Biochemist: The target is a DUF1254 domain-containing protein from Phyllobacterium.

Target sequence: MNYRHLVLCSAAVLSLHIVPGLAQEAKQPEATTPAPAETPVPKEQAATATQTPPEYLDDRSNPEALIKSYYNAINRQEYARAYSYYASDSPPQPFPQFQAGYETTATVSVLFGKAVGEGAAGSAYWSQPMAIKSEAKDGSVTVFNGCYRLRLANPAIQGVPYVPLSILDGTLQKSEQPFEQSVPEGCEAP

Starting minibinder sequence: SEDEALFEGMTPIEYFKNIMRIRRMLRNARASGDGDQELIRRLERLLRIARRMFREADAAAAQ

Modelled complex:
């Protein structure tokens, strides 16, 4: 049971990392193919915060795709789906607190570094370096960086129910560098 | 051994975190250009031990 783990740091630390929806989101894949050319040129990065919600994305095939899907859920205000990307025995915090941590978040963008993994016959683990840009509903912007850690039990030997690639934890902290320069070179052991 | 004692009793995720740290230290040591071969050999040995113990702990957890 992970209650001890949750009590020790998660309530305070996760709230600090999540506020305003901190550590948890915003750059998404290009959902549309060719944009209309004759209207104002679509600028998929900066101007999209007040437009349509991002297209639905649920892809657990690799660490980047999973974390993109996590923040896709946050950006669609689908907080239960976002929560479901964490391993069921390693939730970041109780769901009401998790959801409350995103109360003031408008949009989260993400940039990734190169994930590094180690595998064994039973499981593979990854560390995914990344940065997020969290834009609050009041327009303020905060940048965070650090790493998510992920696990997949070997699909060839699992039984039912299948346990897909999942997030084990994330350690993100505020960055004073610009978003585009905040992706750490790698993930060191915390 | 003494090196094995450093890693004794860890969970698979603890081993994984240490492996990532050792890999980064190796990359930095090899890139530095000062040629500290003793450090590189020490880190290579620790990495082999950590990877072995990681696999053992992962297999035990799968039981």
């Amino acid at each position: 049971m992970n209650y001890r783990h949750l009590v020790l740091c998660s309530a305070a630390v996760l709230s600090l990392h999540i506020v305003p929806g901190l550590a948890q989101e915003a750059k998404q894949p290009e959902a549309t193919t060719p944009a209309p050319a004759e209207t104002p040129v679509p600028k998929e990065q900066a101007a999209t915060a007040t437009q349509t919600p991002p297209e639905y994305l649920d892809d657990r095939s690799n660490p980047e795709a999973l974390i993109k899907s996590y923040y896709n859920a946050i950006n669609r205000q689908e907080y239960a789906r976002a929560y479901s990307y964490y391993a069921s025995d390693s939730p970041p915090q109780p769901f009401p607190q998790f959801q409350a941590g995103y109360e003031t978040t408008a949009t989260v963008s993400v940039l990734f570094g190169k994930a590094v993994g180690e595998g064994a016959a039973g499981s593979a683990y990854w560390s995914q370096p990344m940065a997020i840009k969290s834009e609050a509903k009041d327009g303020s912007v905060t940048v965070f960086n650090g790493c998510y850690r992920l696990r997949l039990a070997n699909p060839a030997i699992q039984g039912v129910p299948y346990v897909p690639l999942s997030i084990l934890d994330g350690t993100l902290q505020k960055s004073e560098q610009p978003f585009e320069q905040s992706v750490p070179e790698g993930c060191e052991a915390p | 051994s003494e090196d094995e004692a450093l890693f004794e009793g860890m969970t698979p995720i603890e081993y994984f975190k240490n492996i990532m740290r050792i890999r980064r230290m190796l990359r930095n040591a090899r890139a530095s250009g000062d040629g500290d071969q003793e450090l590189i050999r020490r880190l290579e040995r620790l990495l082999r031990i950590a990877r072995r113990m990681f696999r053992e702990a992962d297999a035990a957890a799968a039981q």

Structural biologist: All the structures and binding effects here are predicted by computation rather than measured in a laboratory.

Biochemist: With tryptophan in place of the binder's Phe16, is predicted binding preserved, improved or reduced?

Structural biologist: Reduced. Phe16, on the second helix, lies against the target's strands at Gly117, Glu118, Tyr125, Trp126 and Ser127. The mutant cannot be placed reliably, which suggests that the larger ring fits this patch poorly. The starting design remains our reference, the one we build on and compare against.

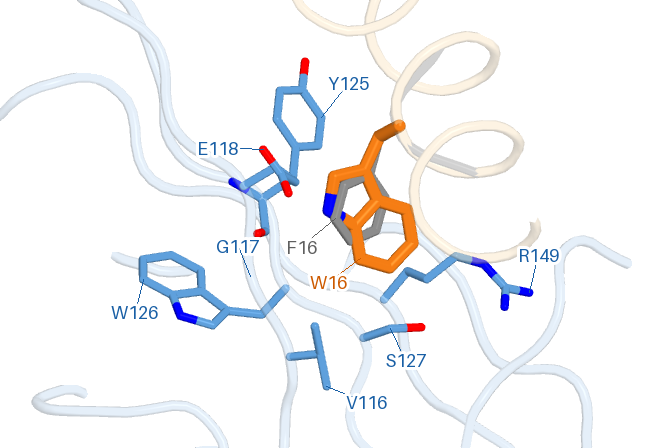
Tryptophan (orange) in place of binder Phe16 (gray), with target residues in blue, including Glu118, Tyr125, Trp126 and Ser127. Each close-up shows one of several predicted models, with close polar atoms joined by dashes; the description keeps to bonds found in a majority of the models.

Biochemist: Is binding expected to be stronger or weaker with phenylalanine in place of the binder's Met53?

Structural biologist: Much stronger, and this mutant becomes the reference. Neither side chain at this third-helix position keeps contact with the target, so the effect is probably indirect, perhaps through the binder's own packing. The binder shifts: its Asp58 gains a salt bridge to target Arg151, while its Met25 and Arg42 reach target Leu6 and Tyr3. Packing against target Gly122 is lost, and binder Pro12 leaves target Tyr125.

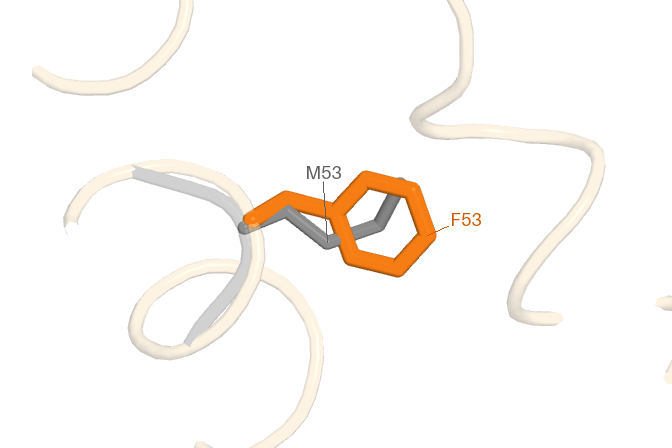
Phenylalanine in place of binder Met53, with no target residue near enough to show.

Biochemist: True or false: lysine in place of the binder's Met20 is predicted to favor binding.

Structural biologist: False; it is predicted to disfavor binding strongly. Met20, on the second helix, rests against target Val116 and Glu118. Lysine might seem a good partner for that glutamate, but no dependable bound arrangement emerges. I infer that the spot needs nonpolar packing more than another charge.

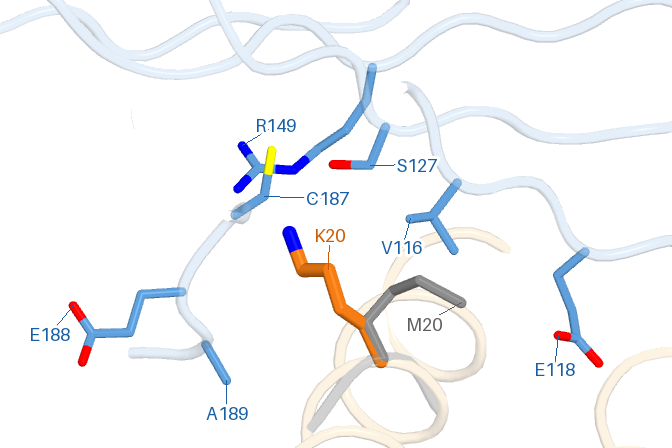
Lysine in place of binder Met20, near target Val116, Glu118 and Glu188.

Biochemist: Does alanine in place of the binder's Arg42 compromise modelled binding?

Structural biologist: Yes, it does, so arginine stays. Both residues touch target Tyr3 from the third helix, and the mutant even adds contacts elsewhere, with target Arg4 and Val7. The contacts don't explain this decline.

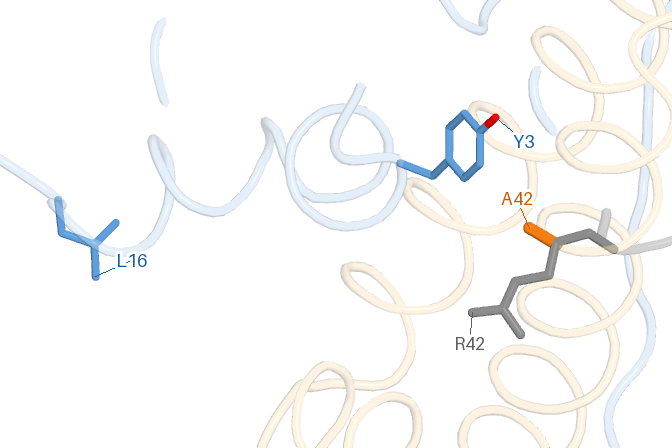
Alanine in place of binder Arg42, with target Tyr3 and Leu16.

Biochemist: Take leucine in place of the binder's Glu8, arginine in place of Lys17 and leucine in place of Ile22. Does predicted binding hold, improve or fall?

Structural biologist: It falls sharply. In the reference, Glu8 sits in a loop with no lasting target contact, and Ile22, on the second helix, only grazes target Leu6. Binder Lys17 forms a salt bridge with target Asp169 while lying against the target's positive Arg149. A bulkier arginine could be awkward there, but the mutant has no reliable placement, and no single change can be blamed.

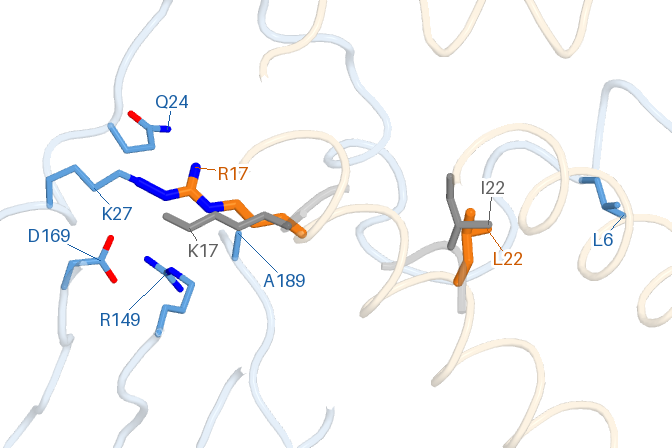
Arginine in place of binder Lys17 and leucine in place of Ile22, with target residues including Leu6, Arg149 and Asp169.

Biochemist: Now tyrosine in place of the binder's Phe7, isoleucine in place of Glu14 and isoleucine in place of Phe54. Stronger or weaker in the prediction?

Structural biologist: Far weaker, with no convincing complex. Phe7, on the first helix, has no stable target contact, and Glu14, on the second, just brushes target Leu22 and Ala23. Binder Phe54, on the third, covers target Glu118, Gly119, Ala120 and Tyr125. Losing that ring is a plausible cause, though this mutant doesn't isolate it.

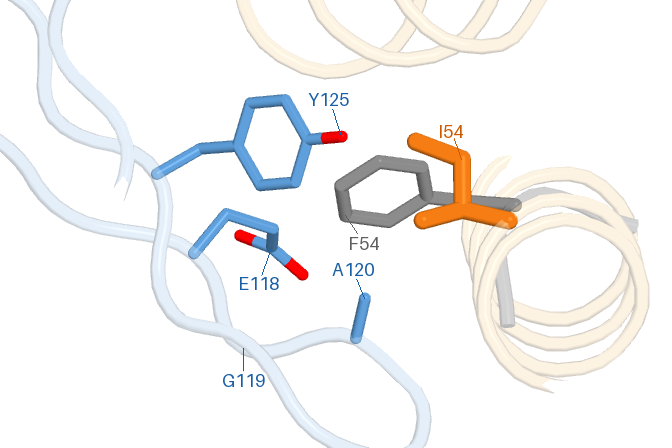
Isoleucine in place of binder Phe54, with target Glu118, Gly119, Ala120 and Tyr125.

Biochemist: True or false: leucine in place of the binder's Ile13 would favor computed binding.

Structural biologist: True, and the change joins Phe53 in the reference. Ile13, on the second helix, touches target Leu168; leucine keeps that contact and also reaches target Arg149. Moving the branch farther from the backbone may suit this surface better. The binder also repositions, its Met25 trading target Leu6 for Pro190 and its Arg42 leaving target Tyr3.

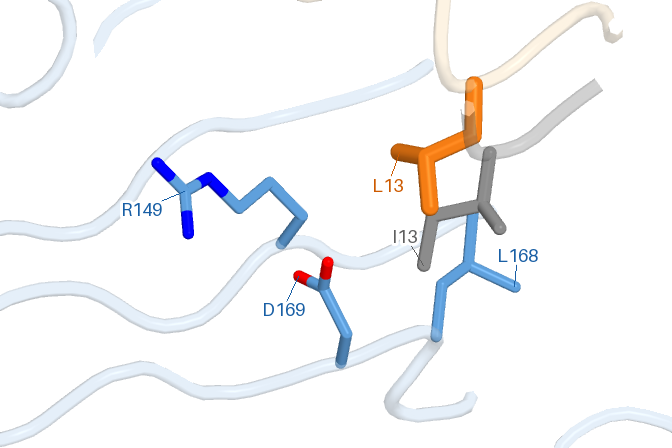
Leucine in place of binder Ile13, with target Arg149, Leu168 and Asp169.

Biochemist: Does glutamate in place of the binder's Asn28 compromise predicted binding?

Structural biologist: No, it roughly matches the reference, which we keep. Asn28, on the second helix, only skims target Pro190, and glutamate finds no steady partner. As the binder shifts, its Pro12 meets target Tyr125, while its Lys17 and Met25 leave target Glu188 and Pro190. Position 28 seems peripheral.

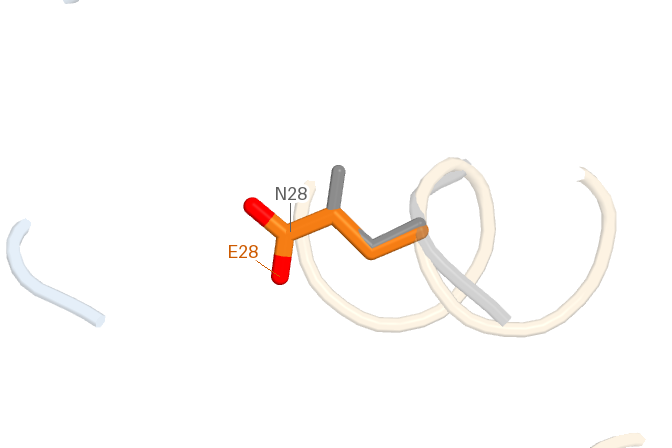
Glutamate in place of binder Asn28, with no target residue close enough to draw.

Biochemist: With threonine in place of the binder's Asp58, is modelled binding preserved, improved or reduced?

Structural biologist: Reduced. From the third helix, Asp58 hydrogen-bonds to target Ser123 and Tyr125 and pairs with Arg151. Threonine still lies against target Ala120 and Tyr125, but swaps those polar links for a hydrogen bond to the backbone of Ala121. The binder moves, and its Arg24 gains a salt bridge to target Glu188, apparently too little to make up for the missing carboxylate.

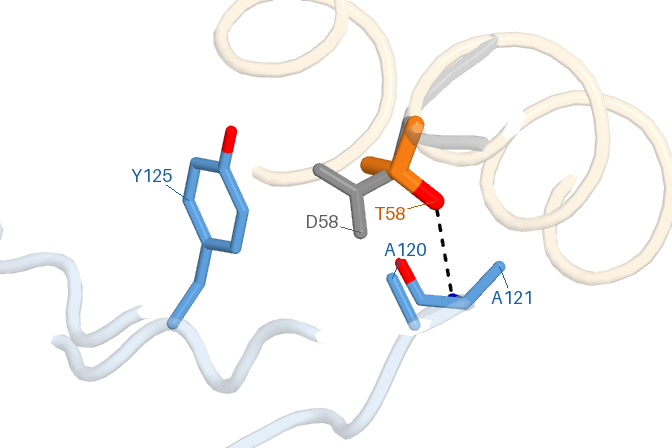
Threonine in place of binder Asp58, with target Ala120, Ala121 and Tyr125.

Biochemist: Which word fits predicted binding with phenylalanine in place of the binder's Leu13, stronger or weaker?

Structural biologist: Weaker. The ring retains target Arg149 and Leu168 and adds Tyr125 and Asp169. However, the binder shifts, and its Phe16 and Lys17 both come away from target Arg149. Although that also separates like charges, the extra bulk may cost more in neighboring packing than it gains.

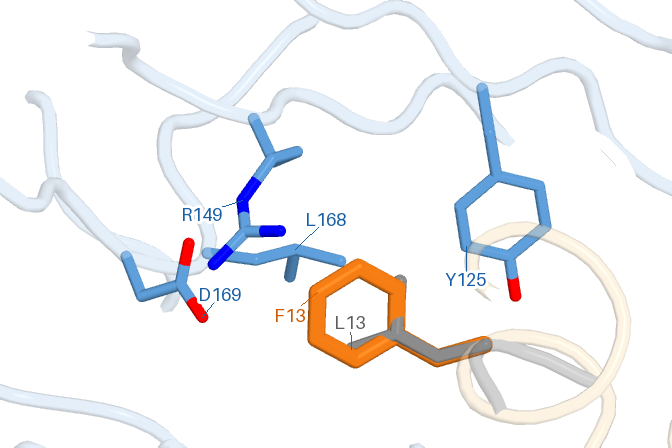
Phenylalanine in place of binder Leu13, with target Tyr125, Arg149, Leu168 and Asp169.

Biochemist: True or false: serine in place of the binder's Phe54 is expected to favor binding.

Structural biologist: False; expected binding drops steeply. In the reference, the ring lies across target Glu118, Ala120 and Tyr125, whereas the mutant has no well-defined position on the target. A small polar side chain presumably cannot replace that broad nonpolar surface.

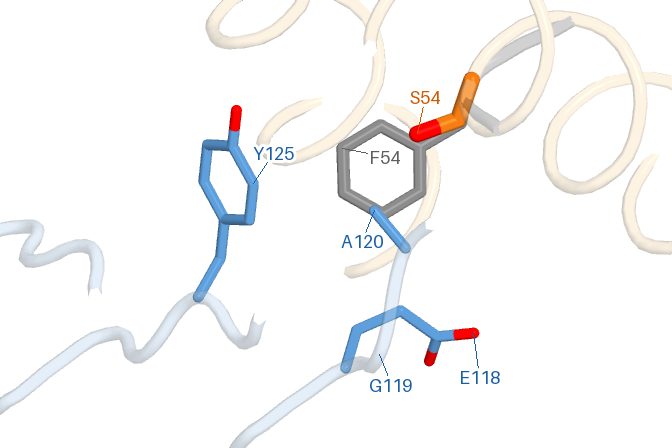
Serine in place of binder Phe54, with target Glu118, Gly119, Ala120 and Tyr125.

Biochemist: Does histidine in place of the binder's Phe16 compromise computed binding?

Structural biologist: Yes, severely. In a shifted complex, histidine still touches target Tyr125 and Trp126 and hydrogen-bonds to Ser127, but it loses phenylalanine's packing against Glu118 and Arg149. Taken with the tryptophan mutant, this suggests that the patch prefers a nonpolar ring of phenylalanine's size, even over new hydrogen bonds.

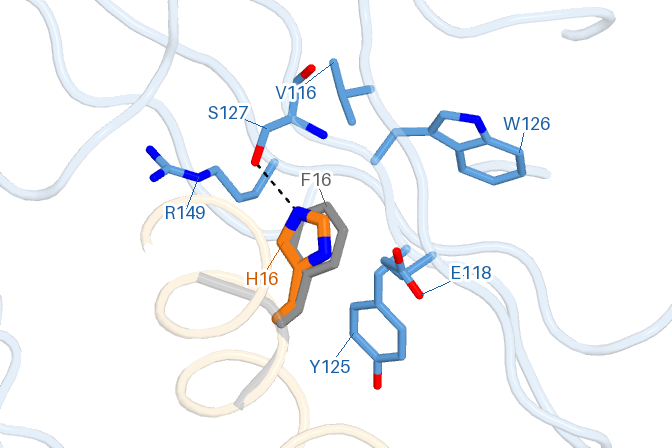
Histidine in place of binder Phe16, with target residues including Glu118, Tyr125, Trp126, Ser127 and Arg149.

Biochemist: Is predicted binding maintained, improved or reduced by lysine in place of the binder's Asp58?

Structural biologist: Greatly reduced, and the mutant cannot be docked with confidence. The change removes the carboxylate that engages target Ser123, Tyr125 and Arg151, and would bring a positive charge near that arginine. Repulsion could explain why the penalty is larger than with neutral threonine.

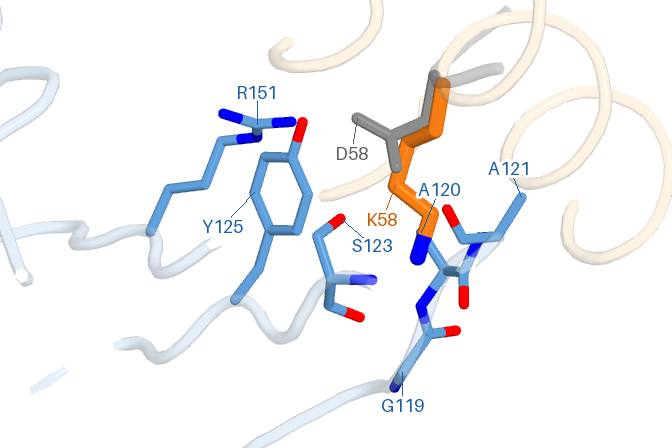
Lysine in place of binder Asp58, with target residues including Ser123, Tyr125 and Arg151.

Biochemist: And tyrosine in place of the binder's Phe54: stronger or weaker modelled binding?

Structural biologist: Much weaker. Tyrosine only adds a hydroxyl to the ring that meets target Glu118, Ala120 and Tyr125, yet no trustworthy complex results. The hydroxyl may be crowded, or buried without a partner. Being aromatic is apparently not enough here.

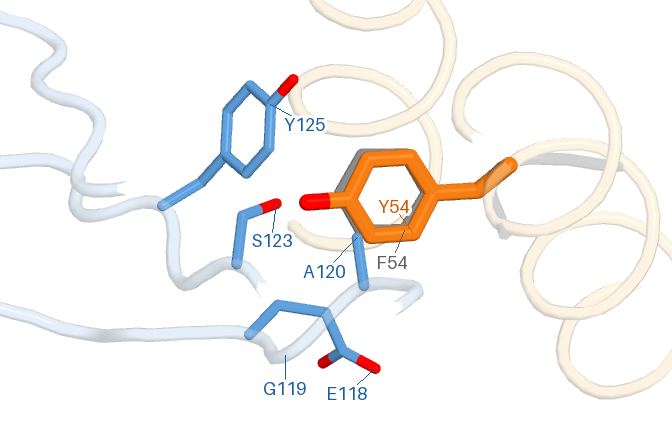
Tyrosine in place of binder Phe54, with target residues including Glu118, Ala120, Ser123 and Tyr125.

Biochemist: True or false: tyrosine in place of the binder's Arg55 would favor predicted binding.

Structural biologist: False; predicted binding is essentially unaffected, so the reference stands. Either side chain leans on target Ala120 from the third helix, suggesting that this contact needs no charge. Binder Arg51 stops packing against target Glu118, at no evident cost.

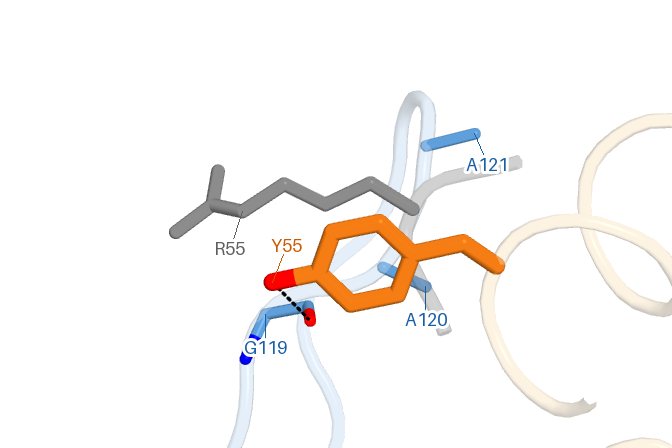
Tyrosine in place of binder Arg55, with target Gly119, Ala120 and Ala121.

Biochemist: Is serine in place of the binder's Ala59 expected to compromise binding?

Structural biologist: No, it comes out about level, and alanine stays. The binder shifts, but both small residues, near the end of the third helix, make only glancing contact with target Ala121. The hydroxyl seems to have little to add or disturb.

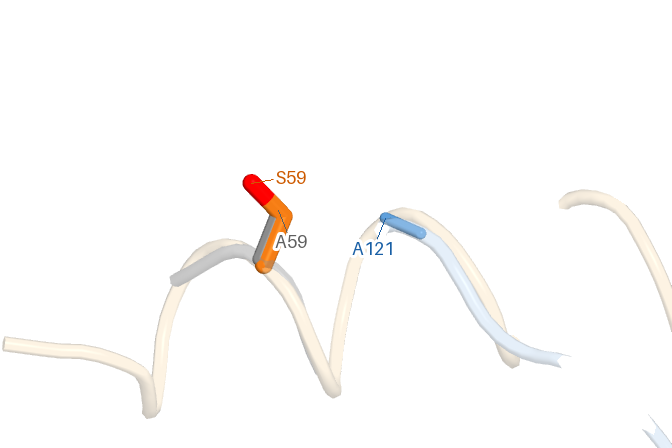
Serine in place of binder Ala59, beside target Ala121.

Biochemist: Consider glutamate in place of the binder's Ala5, serine in place of Asn18 and valine in place of Ile19. Is computed binding preserved, improved or reduced?

Structural biologist: Improved, and all three changes enter the reference. Positions 5 and 18, on the first and second helices, have no persistent target contact before or after. Valine rests against target Glu118, as isoleucine does. These contacts don't account for the gain, and no one change can take the credit.

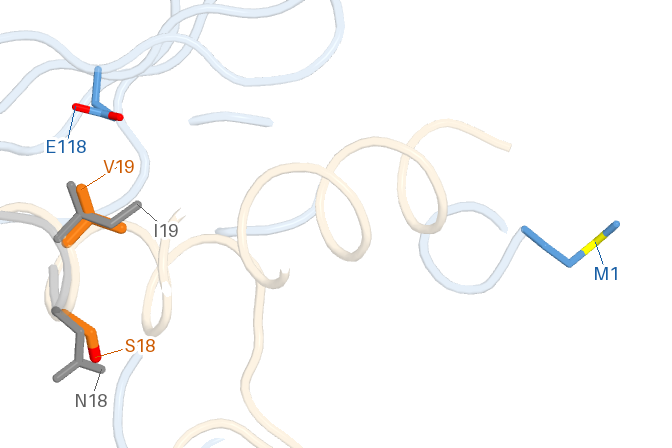
Valine in place of binder Ile19 and serine in place of Asn18, with target Met1 and Glu118.

Biochemist: Which design is best overall?

Structural biologist: That one, which differs from the start by Glu5, Leu13, Ser18, Val19 and Phe53. It is predicted to bind far better than the starting design, and its interface is modelled with confidence.

Its sequence is: SEDEELFEGMTPLEYFKSVMRIRRMLRNARASGDGDQELIRRLERLLRIARRFFREADAAAAQ

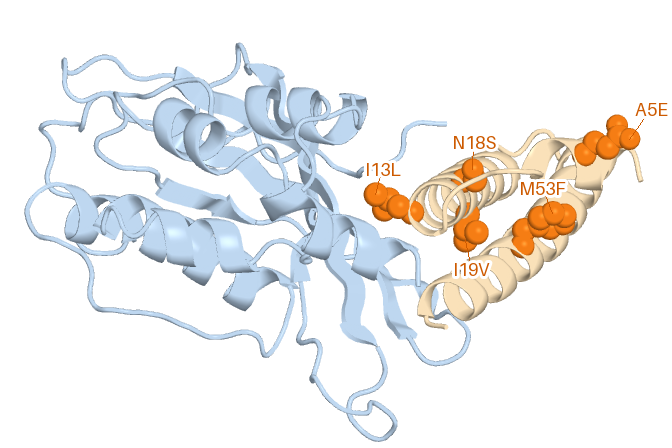
The whole final complex, with the target pale blue, the binder pale orange and side chains that differ from the start as orange spheres.

Biochemist: So what does this target want from a binder?

Structural biologist: The predictions favor closely fitted nonpolar side chains on the second and third helices, laid across the target's strands. That means phenylalanine at binder positions 16 and 54, both against target Glu118 and Tyr125; leucine at 13, against target Arg149 and Leu168; and methionine at 20, against target Val116 and Glu118.

Around that core they favor complementary charges, most clearly binder Asp58, which pairs with target Arg151 and hydrogen-bonds to Ser123 and Tyr125. Binder Lys17 pairs with target Asp169, and binder Arg23 and Arg51 with target Glu118, though no mutant isolates their contributions. Phenylalanine at binder position 53 is favored despite lacking steady target contact, while positions 28, 55 and 59 tolerate the changes tried.

What the predictions disfavor in the binder is a bulky ring at 13, a larger or more polar ring at 16, lysine at 20, a small polar residue or an added hydroxyl at 54, and removing or, above all, reversing the negative charge at 58.